# Study guide: a minibinder against a bacterial ankyrin repeat domain-containing protein

Target, ankyrin repeat domain-containing protein: MVKEFVIAAHGNLEKTKVMLAAEPGLVNATWDWGGGDFEQAIGGAGHMGRKDIADFLISQGARMDIFVAAMLGDLDLVKAWLQAQPHQATARGPHGIPLLVHAQMGAKNGVKEASGVVEFLQSMAASQKA

Starting binder, an 84-residue minibinder: PSAEERYRRLMRQFRETAAKLMARLNEDNRRRLERLVGAFENGENVVEPLVEFNADSYGDLDEESMELLFKVLRLYAQIMEVLQ

Structure prediction before any mutation:
Amino acid sequence: MVKEFVIAAHGNLEKTKVMLAAEPGLVNATWDWGGGDFEQAIGGAGHMGRKDIADFLISQGARMDIFVAAMLGDLDLVKAWLQAQPHQATARGPHGIPLLVHAQMGAKNGVKEASGVVEFLQSMAASQKA
Amino acid sequence: PSAEERYRRLMRQFRETAAKLMARLNEDNRRRLERLVGAFENGENVVEPLVEFNADSYGDLDEESMELLFKVLRLYAQIMEVLQ
């Protein structure tokens, strides 16, 4: 059930809604794809650039992380997170997918604010660290 | 084990896993995966091939194929960390 729900959240909004209505406890349930590759439904929506699915899950109590925030284009939240946890600038989310790629997926799928996060993260990568 | 030994093991696993996934795909989906895997191996921008695969091929994957895809991506990430 958890695996099926996490799979649904990668691209099927209607199935995600139906499954969550039947089993509300799934909203933050976690699937281990192996080797500690843990994923919640919102993580699948994140790296697939599915703002519609991510927004639905958030409205239902799903926990957010920096990867989803980057896909959604919430630059203020991404900056706040990196101020508290600077190492997340090079972190990888589910399946090893980088933070920058989450923003790029959002931008490619029409989340206009994600382009601002792409530019911000690229400018950070270009800067020499002290 | 040395960084060189880890790299060789990861590359072998990456290639084996990618081949298993490709064998499960129809021609169009295999072609898209080949572009994604090629971008990984050549150090090229992976976003466009990954977006294309997600948009046009991901919906055709059965559960076992999804697991193989995610393992390919994990192995790529581990390879990149060894190269740092």

All structures and binding effects below are computed, presumably reasonable guesses from a structure prediction model, and none is a measured result.

## A77E

The parent, meaning the running best, is for now the starting design. Its Ala77, on helix 4, packs against Arg92 and Gly96 of the target. What happens when this small side chain becomes a longer, acidic one?

Result: The mutation is predicted to be neutral, and the parent stays as it is. Glu77 keeps the contact with Arg92 but loses the one with Gly96. Negative charge near a positive arginine may make up for the lost packing.

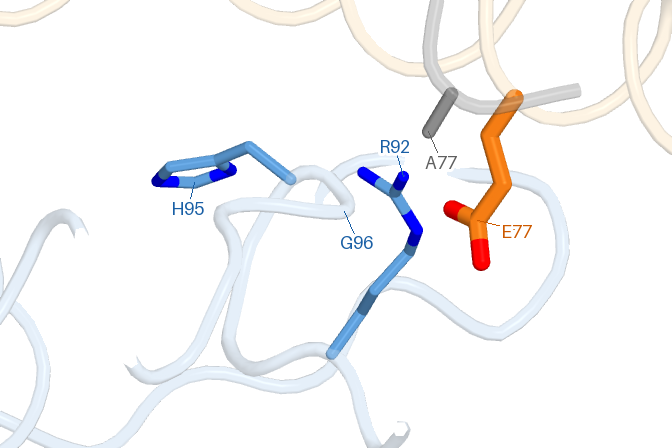
Close-up of A77E, with the old side chain in gray, the new one in orange and target residues Arg92, His95 and Gly96 in blue. Throughout, dashed lines are the polar contacts of just the one model drawn; the text counts only contacts that most of the models share.

## L73I

Leu73, also on helix 4, packs on the target's His95 and Ile97. Isoleucine is equally greasy and the same size, but branches differently. Does the swap matter?

Result: This variant ranks lower, so the parent is kept. Ile73 still touches His95 and Ile97, while the binder's Asn54 loses its contact with Met105. The contacts at position 73 don't explain the drop; the different side-chain shape may simply fit less well.

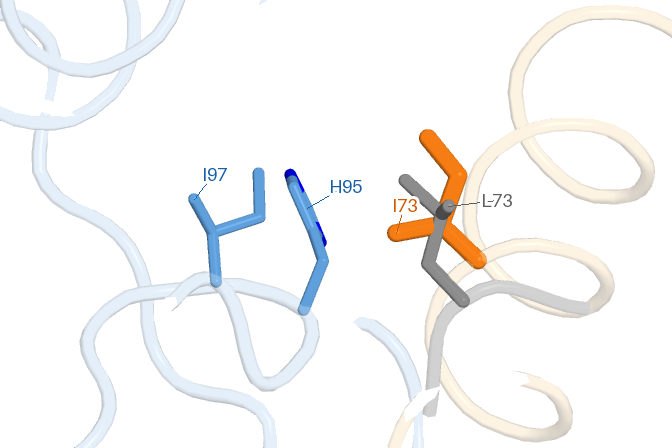
Close-up of L73I beside target residues His95 and Ile97.

## E63D and A77L

Two helix 4 mutations arrive together. In the parent, Glu63 packs on Lys3 and Ile7 of the target and forms a salt bridge with Lys3, while Ala77 sits on Arg92 and Gly96. What do a shorter acid and a bulkier nonpolar residue do?

Result: The pair is expected to hurt badly and is dropped. Asp63 keeps Ile7 but loses both the packing and the salt bridge with Lys3, and Leu77 makes only marginal contact with Arg92 and Gly96. The shorter acid may no longer reach the lysine, but the pair can't show which mutation does the damage.

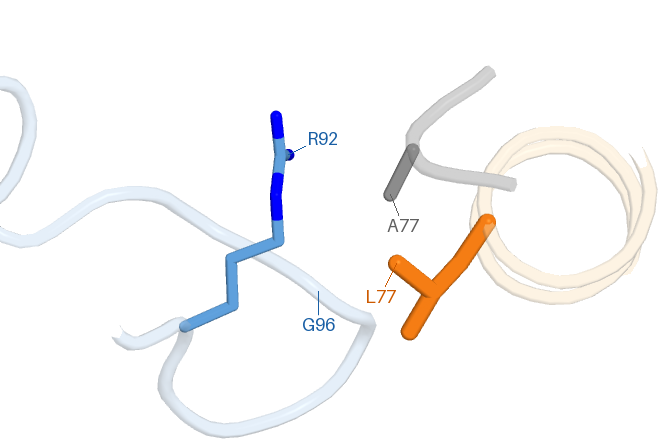
Close-up of A77L beside target residues Arg92 and Gly96.

## N54Y

Asn54, on helix 3, packs on the target's Met48 and Met105. Would a large aromatic residue with a hydroxyl group do better here?

Result: Computed binding stays level, and the parent is unchanged. Tyr54 packs on His47, Met48, Ile97 and Met105 and adds a hydrogen bond to His47. These extra contacts bring no predicted gain, and nothing in the pose says why.

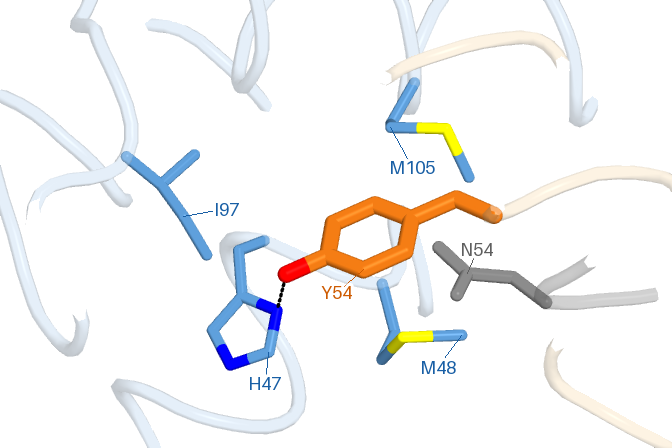
Close-up of N54Y beside target residues His47, Met48, Ile97 and Met105.

## F70L and A77I

Phe70, on helix 4, packs on three target residues: His10, Trp33 and His95. Ala77 again lies against Arg92 and Gly96. What follows if the aromatic ring becomes leucine while the alanine becomes isoleucine?

Result: Predicted binding is much weaker, and neither mutation is carried forward. Leu70 still touches all three of its partners, and Ile77 packs on His95 and Gly96 but not Arg92. Elsewhere, Val51 loses Met105, Tyr58 loses His10, and Glu63 loses its packing on Lys3 and ends up near the like-charged Glu4. Ala55 gains Met105 and Met66 gains His10. Loss of the aromatic ring may contribute, though the two mutations can't be separated.

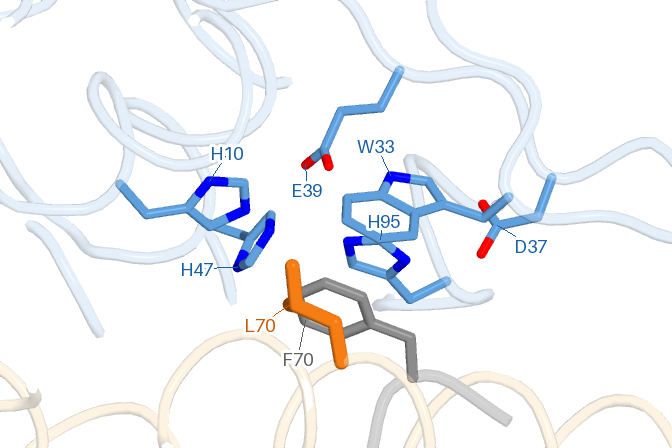
Close-up of F70L beside target residues His10, Trp33, Asp37, Glu39, His47 and His95.

## F70G

Here position 70 changes alone. Phe70, with its contacts to His10, Trp33 and His95, gives way to glycine. How much does the side chain itself matter?

Result: The variant ranks far lower, and the parent stays. The model settles on no reliable placement, so there are no new contacts to read. Glycine has no side chain to fill the space of the ring, which probably accounts for much of the loss.

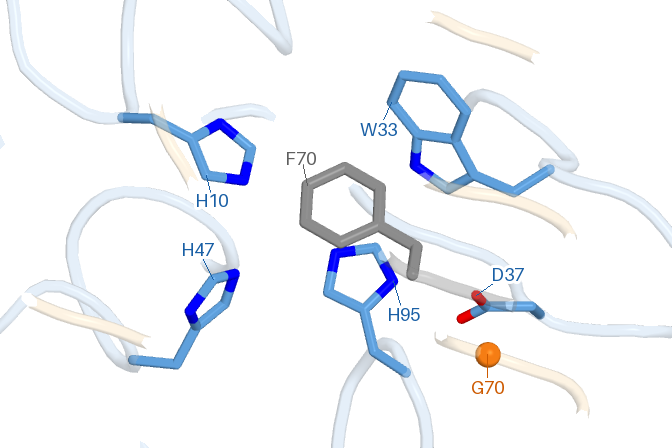
Close-up of F70G beside target residues His10, Trp33, Asp37, His47 and His95.

## M66R

Met66, on helix 4, packs on the target's Ile7. Can a long, positively charged side chain take over?

Result: The mutation is predicted to be strongly deleterious and is not kept. Again the model gives no trustworthy pose. A charged group is a poor match for nonpolar Ile7, which is a likely reason.

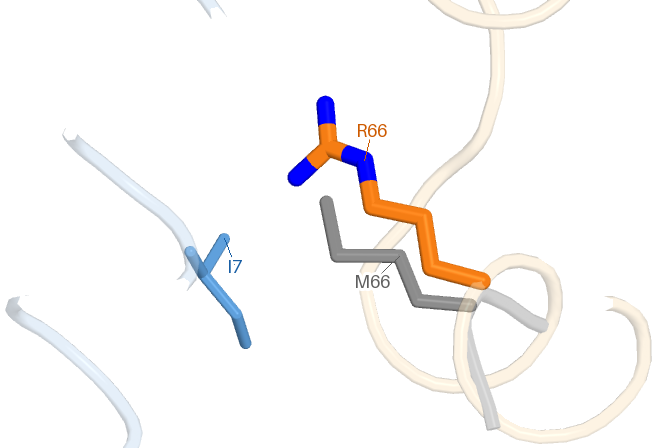
Close-up of M66R beside target residue Ile7.

## F70R

Back at position 70, Phe70 and its contacts with His10, Trp33 and His95 are exchanged for arginine, which is long but charged. Is size enough?

Result: Computed binding goes down sharply, so the parent is retained. Once more no dependable pose emerges. Arginine has bulk but neither an aromatic ring nor a neutral surface, so size alone seems insufficient here.

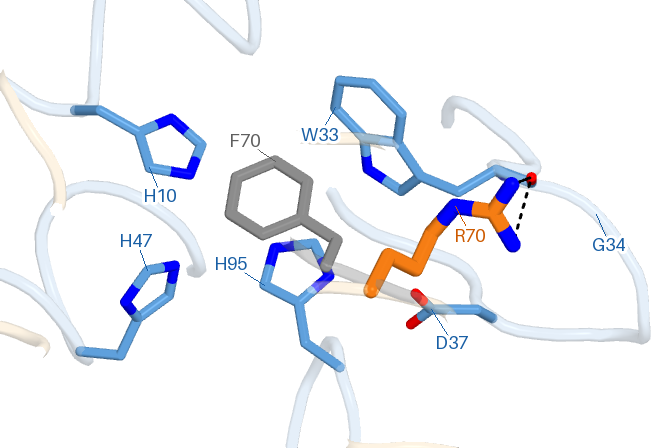
Close-up of F70R beside target residues His10, Trp33, Gly34, Asp37, His47 and His95.

## F14Y

Phe14 is on helix 1 and makes no steady contact with the target. Can adding a hydroxyl group there change anything?

Result: This variant ranks higher, and F14Y becomes part of the parent. Tyr14 doesn't touch the target steadily either, so the contacts leave the gain unexplained. Any effect would have to be indirect, perhaps through the binder's own fold.

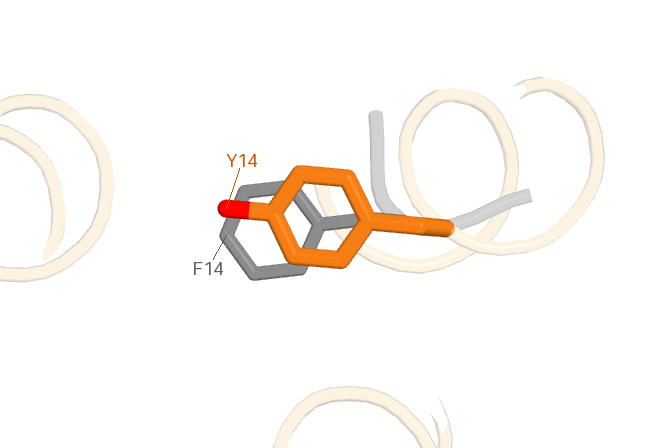
Close-up of F14Y, where no target residue is close enough to be drawn.

## E27G and Y58F

Glu27 lies in a loop without steady target contact. Tyr58, on helix 3, packs on the target's His10 and Met48. What if the loop residue becomes glycine and the tyrosine loses its hydroxyl group?

Result: Together the mutations are expected to help, and both are carried forward. Phe58 packs on the same two residues, and Gly27 still has no steady contact. Removing a polar group beside Met48 may be favorable, but the share of each mutation is unknown.

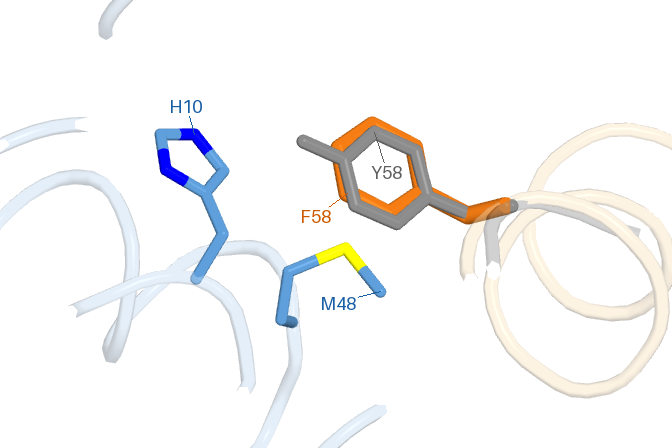
Close-up of Y58F beside target residues His10 and Met48.

## V51W

In the current parent, Val51 on helix 3 packs on the target's Gln104 and Met105. Does a much larger aromatic residue improve the fit?

Result: Predicted binding is weaker, and valine stays. Trp51 turns to Ile97, Pro98 and Val101. Nearby, Val47 loses Leu100 and Val101, and Leu50 loses Val101, while Arg74 gains packing on His95. The bulky ring probably crowds out its neighbors' contacts.

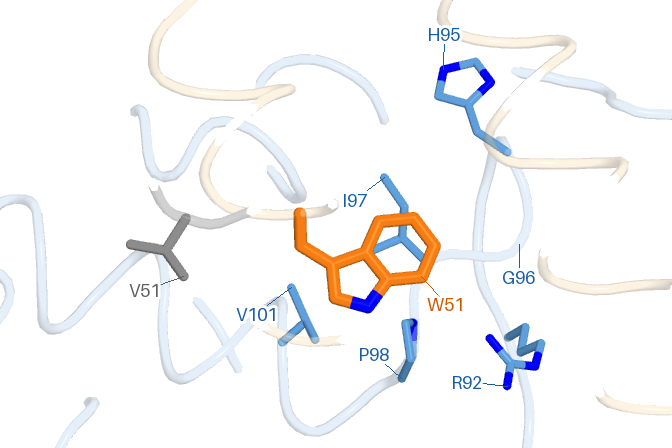
Close-up of V51W, with the old binder laid onto the new pose, beside target residues Arg92, His95, Gly96, Ile97, Pro98 and Val101.

## F58T

Phe58 packs on His10 and Met48. Threonine is smaller, partly polar and not aromatic. How does the interface respond?

Result: The change is predicted to be neutral, and the parent keeps Phe58. Thr58 holds on to Met48 but loses His10, and Asn54 loses Met48. Fewer contacts would suggest a penalty, so they don't explain the even outcome.

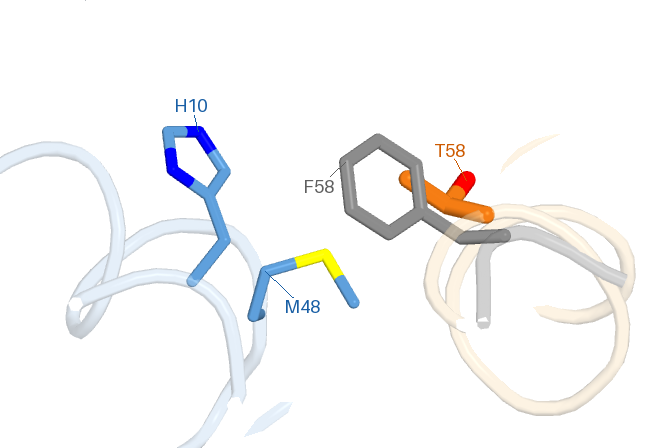
Close-up of F58T beside target residues His10 and Met48.

## L73M and R74Y

Leu73 packs on His95 and Ile97. Its neighbor Arg74 packs on the target's Asp37, forms a salt bridge with it, and makes a backbone-to-backbone hydrogen bond with His95. Can methionine and tyrosine replace this pair?

Result: The double variant ranks about level with the parent, which remains in place. Met73 keeps both of its contacts. Tyr74 loses the salt bridge but packs on Asp37 and His95, and its side chain hydrogen-bonds to the backbone of Gly35; the backbone bond with His95 remains. The new polar contact may offset the lost charge pairing.

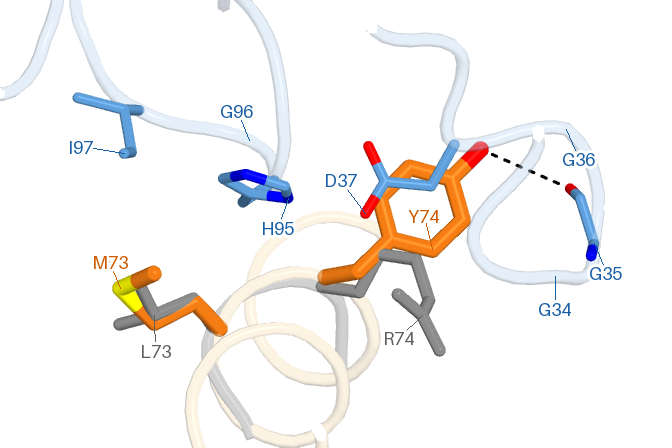
Close-up of R74Y and L73M beside target residues Gly34, Gly35, Gly36, Asp37, His95, Gly96 and Ile97.

## N54L

In this parent, the side chain of Asn54 hydrogen-bonds to the backbone of His47 and packs on Met48 and Met105. What happens if the polar amide becomes a nonpolar leucine?

Result: Computed binding goes up, and N54L joins the parent. Leu54 itself packs only on Met48. Around it, Val47 gains Pro98, Glu48 gains Gln104 and Val51 gains Ile97, while Val47 loses Leu100, Leu50 loses Val101 and Ala55 loses Lys108. A nonpolar side chain suits Met48, which may outweigh the lost hydrogen bond.

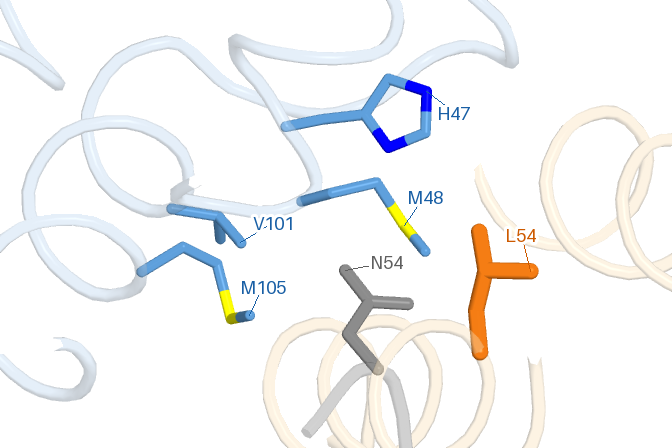
Close-up of N54L beside target residues His47, Met48, Val101 and Met105.

## E48R

Glu48, on helix 3, packs on the target's Gln104. Does reversing its charge matter?

Result: No real change is predicted, and the parent keeps glutamate. Arg48 packs on Gln104 too. Since glutamine is uncharged, it may accept either charge equally well.

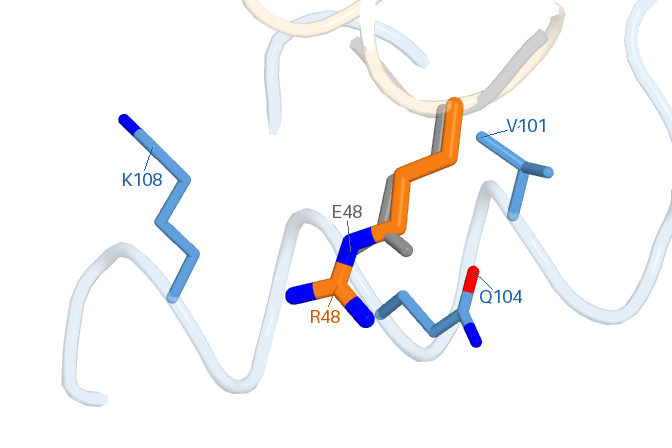
Close-up of E48R beside target residues Val101, Gln104 and Lys108.

## F58T and E63Y

Phe58 now packs on His10, Gly11 and Met48. Glu63 packs on Lys3 and Ile7 and holds its salt bridge with Lys3. What do threonine and tyrosine do in their places?

Result: The pair is expected to hurt, and neither mutation is adopted. Thr58 keeps only Met48. Tyr63 packs on Glu4 and Ile7 and hydrogen-bonds to Lys15, but the salt bridge is gone; Arg74 gains Trp33. F58T alone was neutral in an earlier parent, so suspicion falls on the lost charge pairing, without proof.

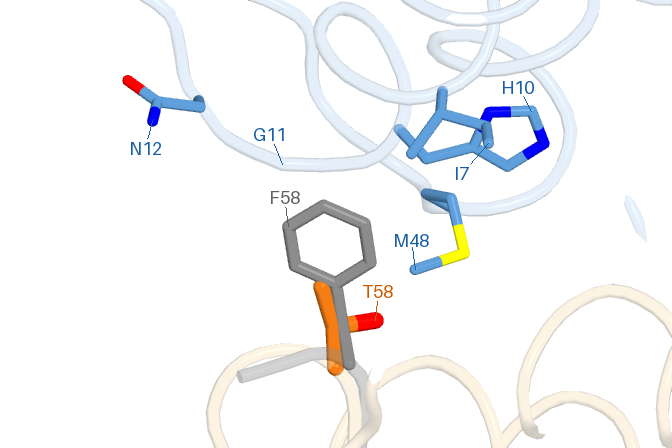
Close-up of F58T beside target residues Ile7, His10, Gly11, Asn12 and Met48.

## F58M

Phe58, with its contacts to His10, Gly11 and Met48, now changes alone to methionine, which is nonpolar and flexible. Is the ring needed?

Result: The variant is predicted to be neutral, leaving the parent as it was. Met58 packs only on Met48. Val47 gains Leu100, Leu50 gains Val101 and Leu54 gains Met105, while Val47 loses Pro98, Glu48 loses Gln104 and Val51 loses Ile97. These gains and losses may roughly cancel.

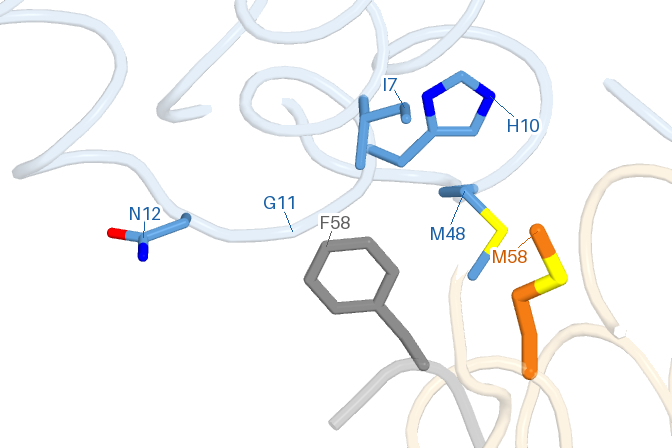
Close-up of F58M beside target residues Ile7, His10, Gly11, Asn12 and Met48.

## E67Q

Glu67, on helix 4, packs on Lys3 and Trp33 and forms a salt bridge with Lys3. What if it keeps its approximate size but loses its charge?

Result: Predicted binding is essentially unchanged, and glutamate stays. Gln67 still packs on Trp33 but loses Lys3. Glu63 also pairs with Lys3 in the parent, which may soften the loss.

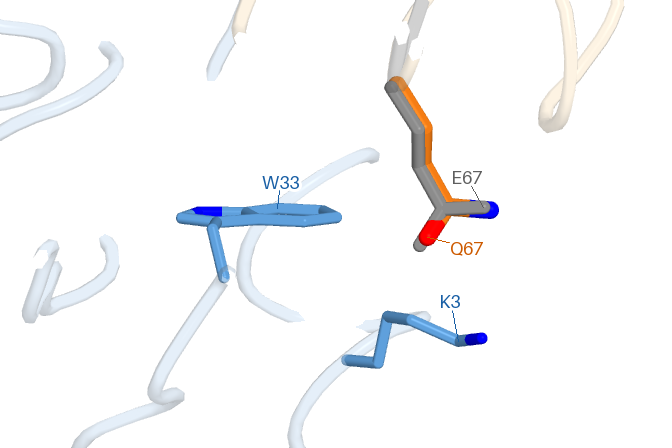
Close-up of E67Q beside target residues Lys3 and Trp33.

## The final design

The best design is the last parent, which carries F14Y, E27G, Y58F and N54L. It is predicted to rank far above the start.

Final binder: PSAEERYRRLMRQYRETAAKLMARLNGDNRRRLERLVGAFENGENVVEPLVEFLADSFGDLDEESMELLFKVLRLYAQIMEVLQ

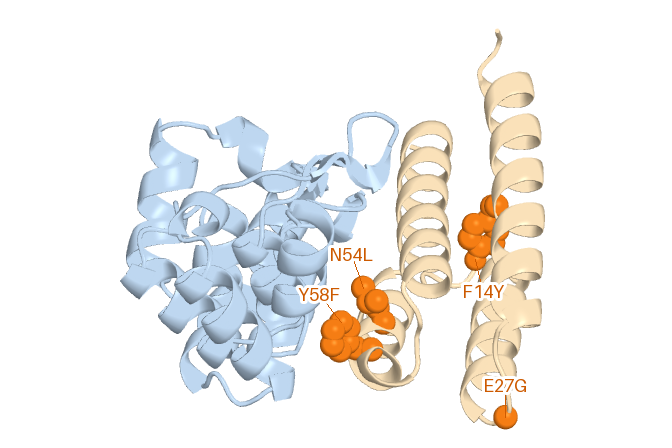
The whole final complex, with the target in pale blue, the binder in pale orange and the side chains that differ from the start as orange spheres.

## What this target wants from a binder

The predictions favor a helix 4 that combines nonpolar packing with well-placed charge. Position 70 is the most demanding: phenylalanine fits among His10, Trp33 and His95, glycine and arginine are strongly disfavored, and leucine fails in a pair. Position 66 favors a nonpolar side chain against Ile7, not arginine. Position 73 favors leucine over isoleucine, and methionine is tolerated alongside R74Y.

Glutamate at 63 is the safer choice opposite Lys3, although both replacements were tested only in pairs. At 67, glutamine serves about as well as glutamate. Arginine at 74 pairs with Asp37, but tyrosine is acceptable together with L73M. Position 77 accepts alanine or glutamate; larger nonpolar residues there appear only in failing pairs, so caution is wise but the blame is unsettled.

On helix 3, leucine is favored over asparagine at 54, near Met48, while tyrosine merely matches asparagine. Valine at 51 is preferred to bulky tryptophan. Position 58 is forgiving, with phenylalanine, threonine and methionine ranking about equally, and position 48 takes either charge. Finally, F14Y shows that a residue away from the target can still shift the prediction, for reasons the contacts don't reveal.